# Side-chain preferences at the interface with an AtaL-like protein

The surface that the binder covers on this target, an AtaL-like protein from Flavobacteriaceae, is made mainly of β-strands and their adjoining loops. It mixes nonpolar and aromatic side chains with polar and charged ones. A 63-residue minibinder meets it with two helices, two strands and connecting loops.

Target sequence: MTNSTIVSNQVKIETTESKLWTLLVDKIRHPEKYISEVLEVEIVSDKDNVVHRKMLIQRGDGKKTIEELITWNEDTGTVMFKMINDPVVNGYVVNQILGTANDLYLDYTMNWFTKDGSPLPKEQMQIAITNACEHTKQIVEEQ

Starting binder: MDEEDRRDLEALEAALEAADSDDDDAPVKVVFSPDVPPVFTLIFSRRTVLQLREILRELERRR

Computed backbone of the complex, before any changes:
Amino acid sequence: MTNSTIVSNQVKIETTESKLWTLLVDKIRHPEKYISEVLEVEIVSDKDNVVHRKMLIQRGDGKKTIEELITWNEDTGTVMFKMINDPVVNGYVVNQILGTANDLYLDYTMNWFTKDGSPLPKEQMQIAITNACEHTKQIVEEQ
Amino acid sequence: MDEEDRRDLEALEAALEAADSDDDDAPVKVVFSPDVPPVFTLIFSRRTVLQLREILRELERRR
């Protein structure tokens, strides 16, 4: 039995859907503009609406490579970041635009599990997803 | 490729089989965590899902 951990955060967005979508797509190829921990980015391939991305991130005193397959669907306002080649964790993150032009929201949801079935630190995951979602709100609203 | 990575590849193959279409623009529903109820309905074009599968297959060959 896989023991999945799901955390999410939803924020109201006080700008246009077009600006928000443009930012979410820009973050796929240029995560360093939006995530301060990113040290290096390699776009391994970018074909057929799939980006294969490697990121070197600062994690505490060390560094970790995160490798992802990323795809998006503008009709549903979704961007999916699928973890691959991680020795410990599998799962995905979804960025989703919700609501209407007058009542627009951004949802970040993380659905992760460990490959050995051990539990993930849900409280720390919640803090991380909340901070990422709120930071995206701050950036897009300053544009 | 470990067992959980192989399950990801199997999920993509199952999604393509379920869609049963030759149309690269056909919508394909993907479920990556079959042991957990889906949180999102992940729908991508057939072209996209074929590319995801190709990348995962290539990674398996290199391991």
């Amino acid at each position: 039995m896989t023991n999945s951990t799901i955390v999410s955060n939803q924020v109201k967005i006080e700008t246009t859907e077009s600006k928000l979508w443009t930012l979410l797509v820009d973050k796929i190829r240029h995560p360093e503009k939006y995530i301060s921990e990113v040290l290096e980015v390699e776009i391994v391939s970018d074909k057929d609406n799939v980006v294969h991305r490697k990121m070197l991130i600062q994690r505490g005193d060390g560094k970790k490579t995160i490798e992802e397959l990323i795809t998006w669907n503008e009709d549903t306002g979704t961007v999916m970041f699928k973890m691959i080649n991680d020795p410990v964790v599998n799962g995905y993150v979804v960025n989703q635009i919700l609501g209407t032009a007058n009542d627009l929201y951004l949802d970040y949801t993380m659905n992760w599990f460990t490959k050995d079935g051990s539990p993930l630190p849900k409280e720390q995951m919640q803090i991380a997803i909340t901070n990422a979602c709120e930071h995206t709100k701050q950036i897009v609203e300053e544009q | 490729m470990d067992e959980e990575d192989r399950r990801d590849l199997e999920a993509l193959e199952a999604a393509l089989e379920a869609a049963d279409s030759d149309d690269d623009d056909a919508p394909v529903k993907v479920v990556f965590s079959p042991d957990v109820p889906p949180v999102f309905t992940l729908i991508f074009s057939r072209r996209t899902v074929l590319q995801l599968r190709e990348i995962l297959r290539e990674l398996e060959r290199r391991r």

All structures and changes in binding described here come from computation, not experiment. Each round makes one substitution in the template, meaning the best design so far, and is judged against it. Substitutions always refer to binder residues.

## The loop between the strands and the second helix

In the first round, Asp35→Gln is predicted to improve binding. The aspartate, in the loop between the binder's strands, has no steady contact, whereas glutamine hydrogen-bonds to target Ser4. Its longer, neutral side chain can both donate and accept hydrogen bonds, which may suit the target's polar N-terminus. Contacts also shift elsewhere, with binder Asp5 trading a salt bridge to target Lys115 for one to Lys82. This variant becomes the template.

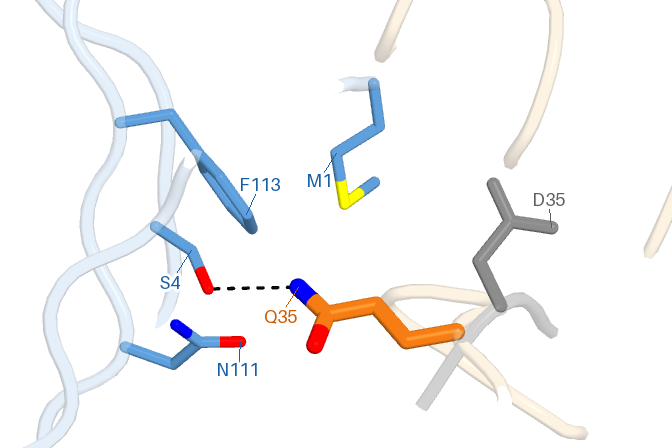
Asp35→Gln, with the old binder laid onto the new pose, showing the old side chain in gray, the new one in orange and target Met1, Ser4, Asn111 and Phe113 in blue. Each close-up shows one of several predicted models, with close polar atoms joined by dashes; the text follows the consensus of the predictions, so the two can differ.

Leu56→Glu, in the second helix, is predicted to be very harmful. Both residues pack against target Leu69, and glutamate adds a salt bridge to target Lys82. The ion pair probably cannot repay the cost of stripping water from a carboxylate beside a hydrophobic side chain.

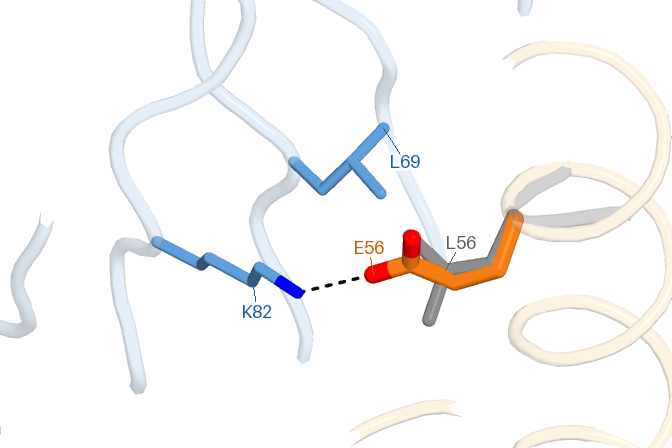
Leu56→Glu with target Leu69 and Lys82.

Further along that helix, Leu59→Asn is predicted to be harmless, though no improvement. Packing against target Ile84 gives way to a hydrogen bond with target Asn85, and the two may be of similar value. The template keeps leucine.

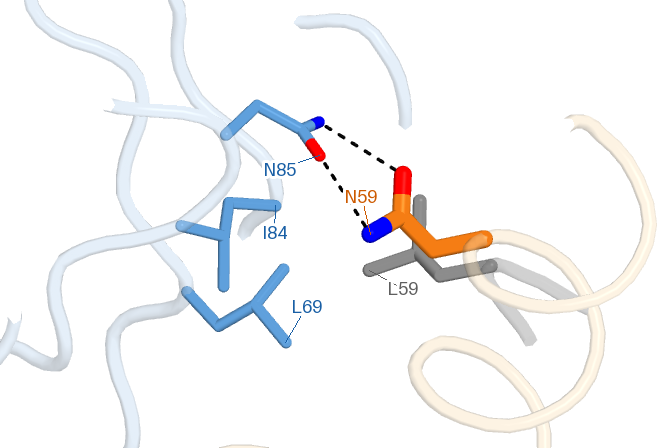
Leu59→Asn near target Leu69, Ile84 and Asn85.

Leu59→Met likewise leaves predicted binding about the same. Methionine, flexible and nonpolar, simply takes over the contact with target Ile84.

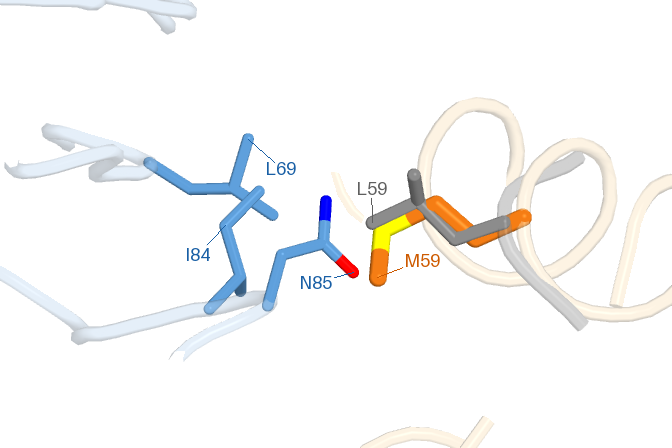
Leu59→Met beside target Leu69, Ile84 and Asn85.

Arg47→Leu is predicted to impair binding severely. In the template, this second-helix arginine lies against target Asp48 and forms a salt bridge with it. Leucine offers the carboxylate neither charge nor a hydrogen bond, a plausible cause, but the variant's placement is too uncertain to read its contacts.

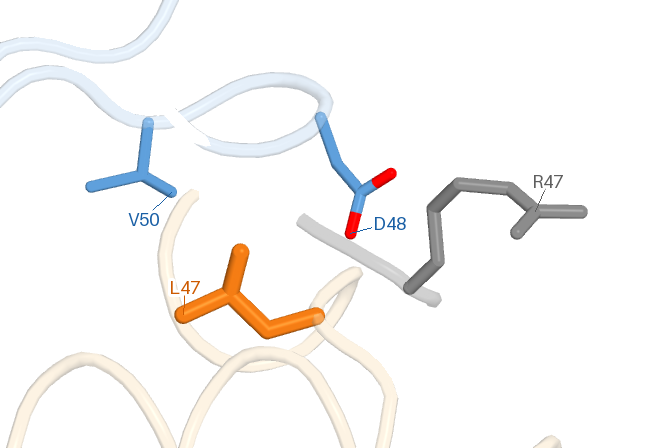
Arg47→Leu with target Asp48 and Val50.

## The second strand and its surroundings

A large loss of binding is predicted for Phe40→Asn. From the second strand, the phenylalanine ring rests on target Tyr92, Val94, Thr109 and Asn111, while asparagine only grazes Tyr92. A small polar group apparently leaves this broad patch uncovered, and several polar contacts near the binder's N-terminus also disappear.

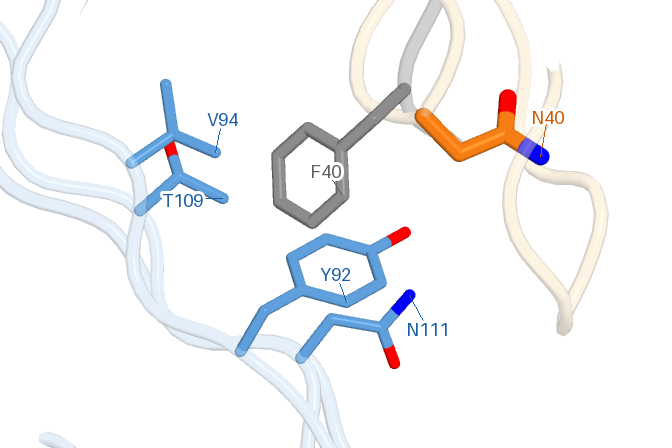
Phe40→Asn among target Tyr92, Val94, Thr109 and Asn111.

Ile43→Val is predicted to have little effect. This strand position hydrogen-bonds to target Asn73 through its backbone, and valine, also β-branched and well suited to strands, preserves the bond. The template is unchanged.

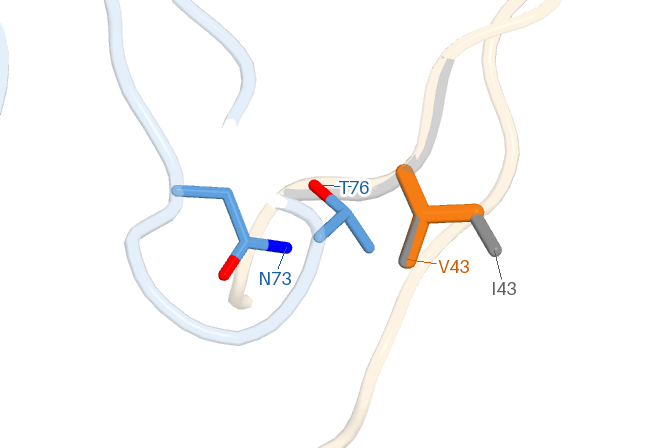
Ile43→Val near target Asn73 and Thr76.

Back in the second helix, Arg47→Tyr is predicted to be highly harmful. The variant again has no reliable position on the target. Tyrosine can donate a hydrogen bond, but its rigid, neutral ring seems a poor replacement for a flexible cation beside target Asp48.

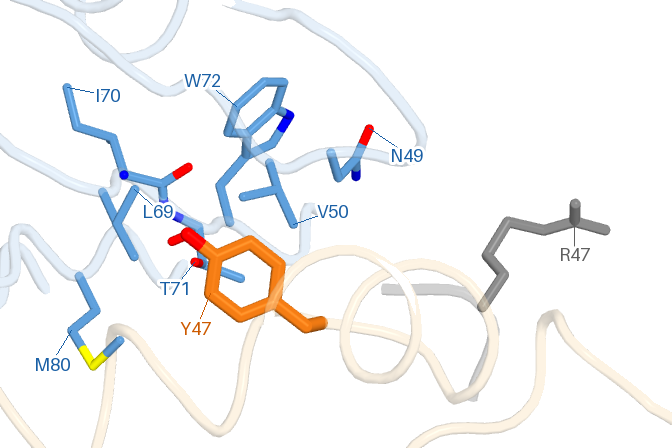
Arg47→Tyr, with the variant laid onto the earlier design's pose, near target Asn49, Val50, Thr71 and Trp72.

Gln35→Phe, in the loop preceding the second strand, is predicted to impair binding. The hydrogen bond to target Ser4 is lost, and the ring finds no lasting partner. Together with the original aspartate, this suggests that the site rewards a polar group with enough reach, and that bulk alone is no help.

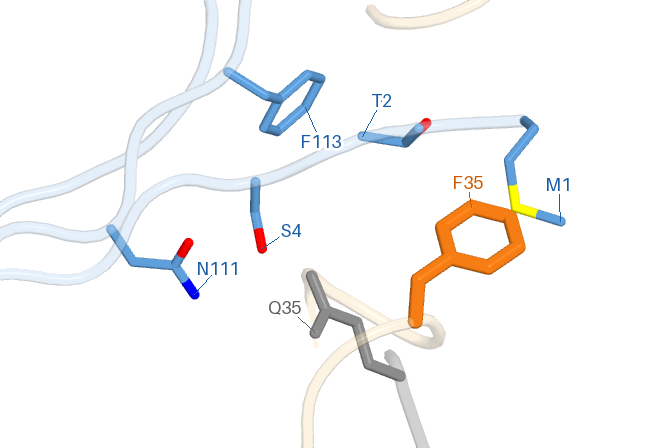
Gln35→Phe with target Met1, Thr2, Ser4, Asn111 and Phe113.

## The binder's N-terminal region and the nearby loop

Asp8→Glu, in the first helix, is predicted to be harmless. Either acid packs against target Lys82 and Tyr92, forming a salt bridge with the lysine and a hydrogen bond with the tyrosine. The extra methylene seems to be accommodated without benefit, and aspartate stays.

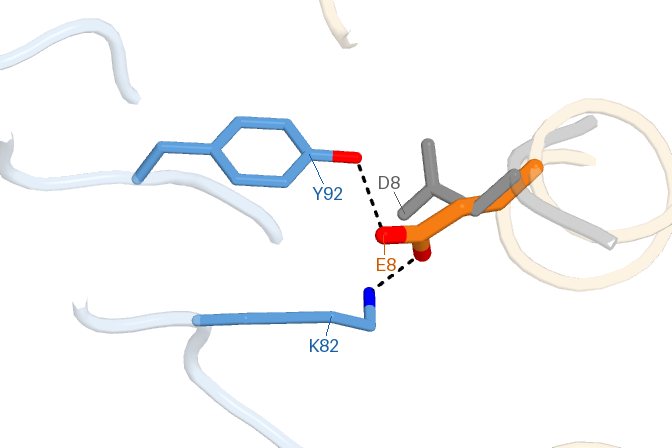
Asp8→Glu with target Lys82 and Tyr92.

Predicted binding is also essentially unchanged by Asp2→Tyr. The aspartate, in the N-terminal loop, hydrogen-bonds to target Asn90 and pairs with target Lys115, whereas tyrosine just packs against that lysine. The new packing may compensate, or these polar contacts at the chain's end may be worth little.

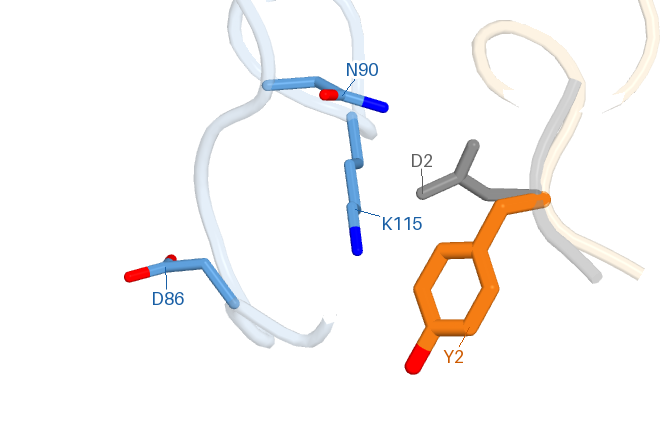
Asp2→Tyr near target Asp86, Asn90 and Lys115.

Val36→Gly is predicted to be helpful. Neither residue touches the target steadily, so the effect is probably indirect. Glycine permits backbone angles that valine disfavors and may let the loop between the strands settle differently. Consistent with this, neighboring Gln35 exchanges its earlier hydrogen bond to target Ser4 for bonds to the side chain and backbone of target Asn3. Binder Asp5 also gains one to target Asn90. The template now carries both Gln35 and Gly36.

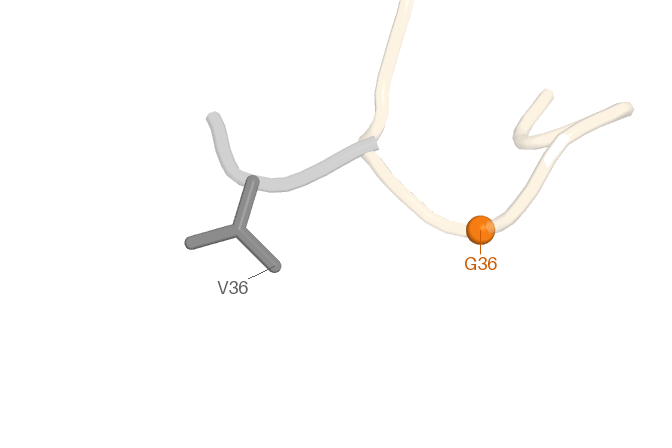
Val36→Gly, with the old binder laid onto the new pose and no target residue close enough to draw.

## Across the target's central strands

Leu52→Arg, in the second helix, is predicted to be harmful. Leucine packs against target Val50 and Leu69. Arginine keeps Leu69 and hydrogen-bonds to target Thr71 but gives up Val50, while binder Asp8 loses its links to target Lys82 and Tyr92. A long cation probably fits this nonpolar patch poorly and may disturb the nearby ion pair.

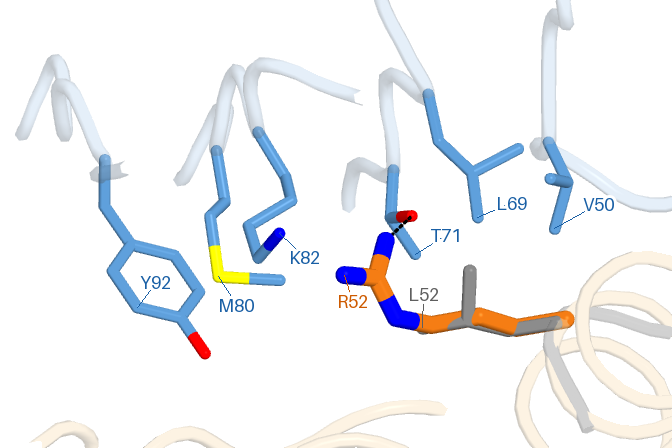
Leu52→Arg among target Val50, Leu69, Thr71, Lys82 and Tyr92.

The prediction for Phe32→Asp is a sharp loss of binding. This first-strand ring covers target Met80 and Tyr92. Aspartate still touches Tyr92 and gains a hydrogen bond to target Asn111, but no longer reaches Met80, and binder Asp2 and Asp5 lose polar contacts. As at position 56, a new polar bond seems insufficient to offset putting charge on a hydrophobic surface.

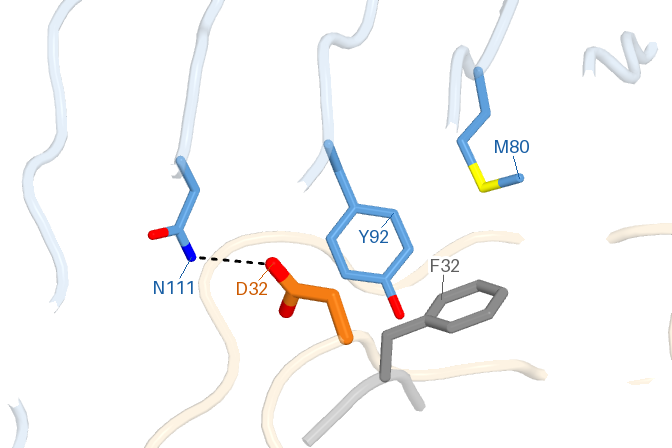
Phe32→Asp with target Met80, Tyr92 and Asn111.

Asp8→Gln is predicted to impair binding. Glutamine keeps the hydrogen bond to target Tyr92 and still touches target Lys82, but cannot form the salt bridge. Because the similarly sized glutamate is tolerated, the missing charge is the likely cause, although binder Gln35 also loses its hold on target Thr2 and Asn3.

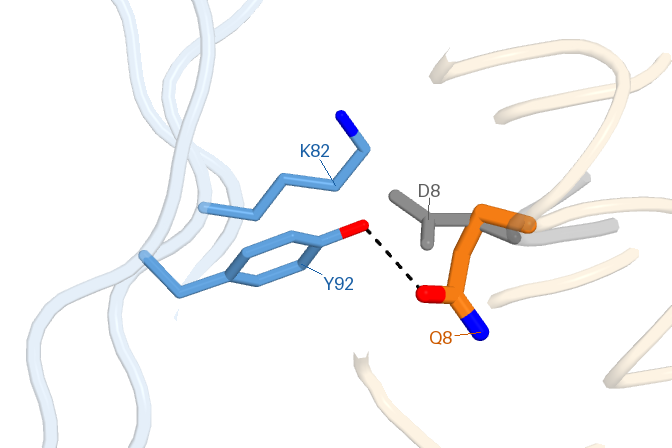
Asp8→Gln beside target Lys82 and Tyr92.

Leu59→Val is predicted to be neutral and is not adopted. The smaller valine still reaches target Ile84. With asparagine and methionine also accepted, this position appears undemanding in both size and polarity.

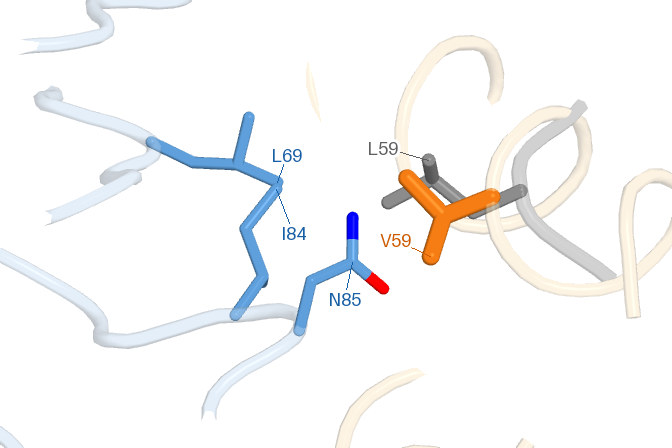
Leu59→Val near target Leu69, Ile84 and Asn85.

Phe40→Trp is predicted to be harmful, though less so than asparagine. Tryptophan covers the same target residues as phenylalanine, namely Tyr92, Val94, Thr109 and Asn111, but binder Phe32 and Val39 both lose contact with Tyr92. The larger ring may crowd its neighbors, suggesting that the site needs substantial bulk, but only up to a point.

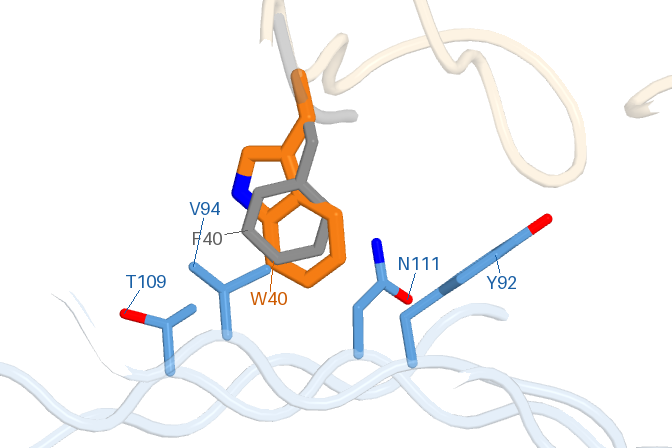
Phe40→Trp among target Tyr92, Val94, Thr109 and Asn111.

Also in the second strand, Leu42→Ile is predicted to impair binding. Leucine spans target Thr78, Met80 and Val94, while isoleucine misses Val94, and binder Phe32 and Val39 again part from target Tyr92. Since the two residues are isomers, shape is the probable explanation: isoleucine branches closer to the backbone.

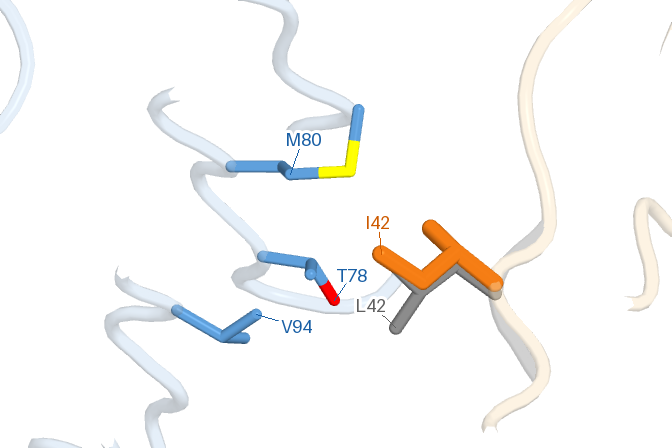
Leu42→Ile with target Thr78, Met80 and Val94.

Arg47→Phe is predicted to impair binding greatly. The template's arginine lies against target Asp48, although here without a steady salt bridge, and the variant cannot be placed with confidence. Leucine, tyrosine and phenylalanine all remove the positive charge and add hydrophobic bulk, so these rounds cannot tell which change matters more.

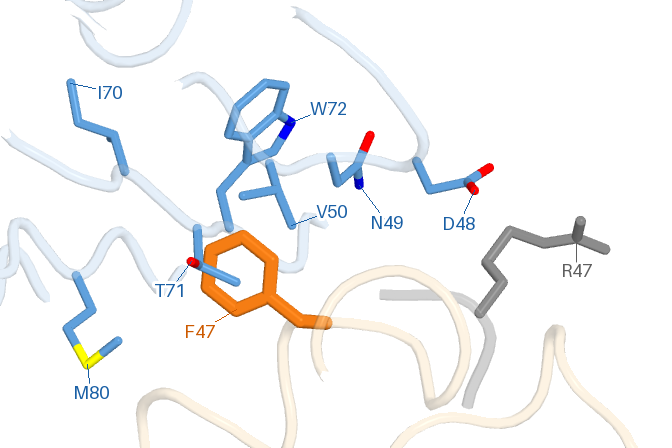
Arg47→Phe, with the variant laid onto the earlier design's pose, near target Asp48, Asn49, Val50 and Trp72.

## The resulting interface

The best design overall combines Asp35→Gln and Val36→Gly. It is predicted to bind far better than the starting binder, and its interface is modelled with confidence.

Final binder: MDEEDRRDLEALEAALEAADSDDDDAPVKVVFSPQGPPVFTLIFSRRTVLQLREILRELERRR

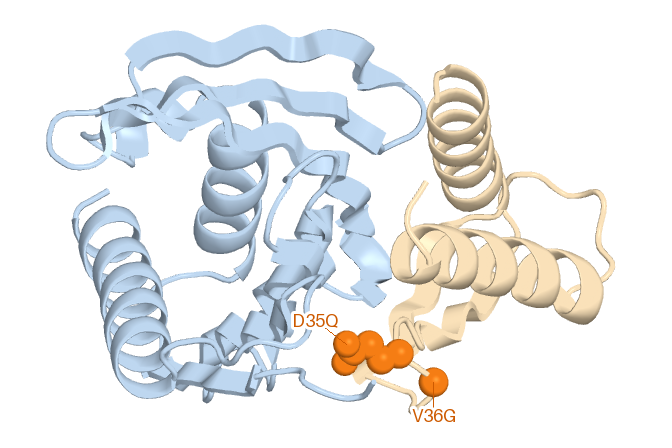
The whole final complex, with the target in pale blue, the binder in pale orange and the side chains that differ from the start as orange spheres.

The predictions favor well-fitted hydrophobic side chains over the target's strands. Binder Phe32 covers target Met80 and Tyr92, Phe40 covers the patch around Val94, and Leu42 bridges Thr78, Met80 and Val94. From the second helix, binder Leu52 and Leu56 rest on target Leu69. Charged or small polar replacements are disfavored wherever tried among these positions, even when they add a bond, as are a larger ring at 40 and β-branching at 42.

Around this core, the predictions favor an acid at binder position 8 for target Lys82, and arginine in preference to a hydrophobic or aromatic residue at 47, beside target Asp48. Binder positions 2, 43 and 59 tolerate the alternatives tried, with 43 keeping its backbone bond to target Asn73. At the target's N-terminus, predicted binding is best with a long, neutral hydrogen-bonding side chain at binder position 35, followed by a glycine that may help it reach its partners.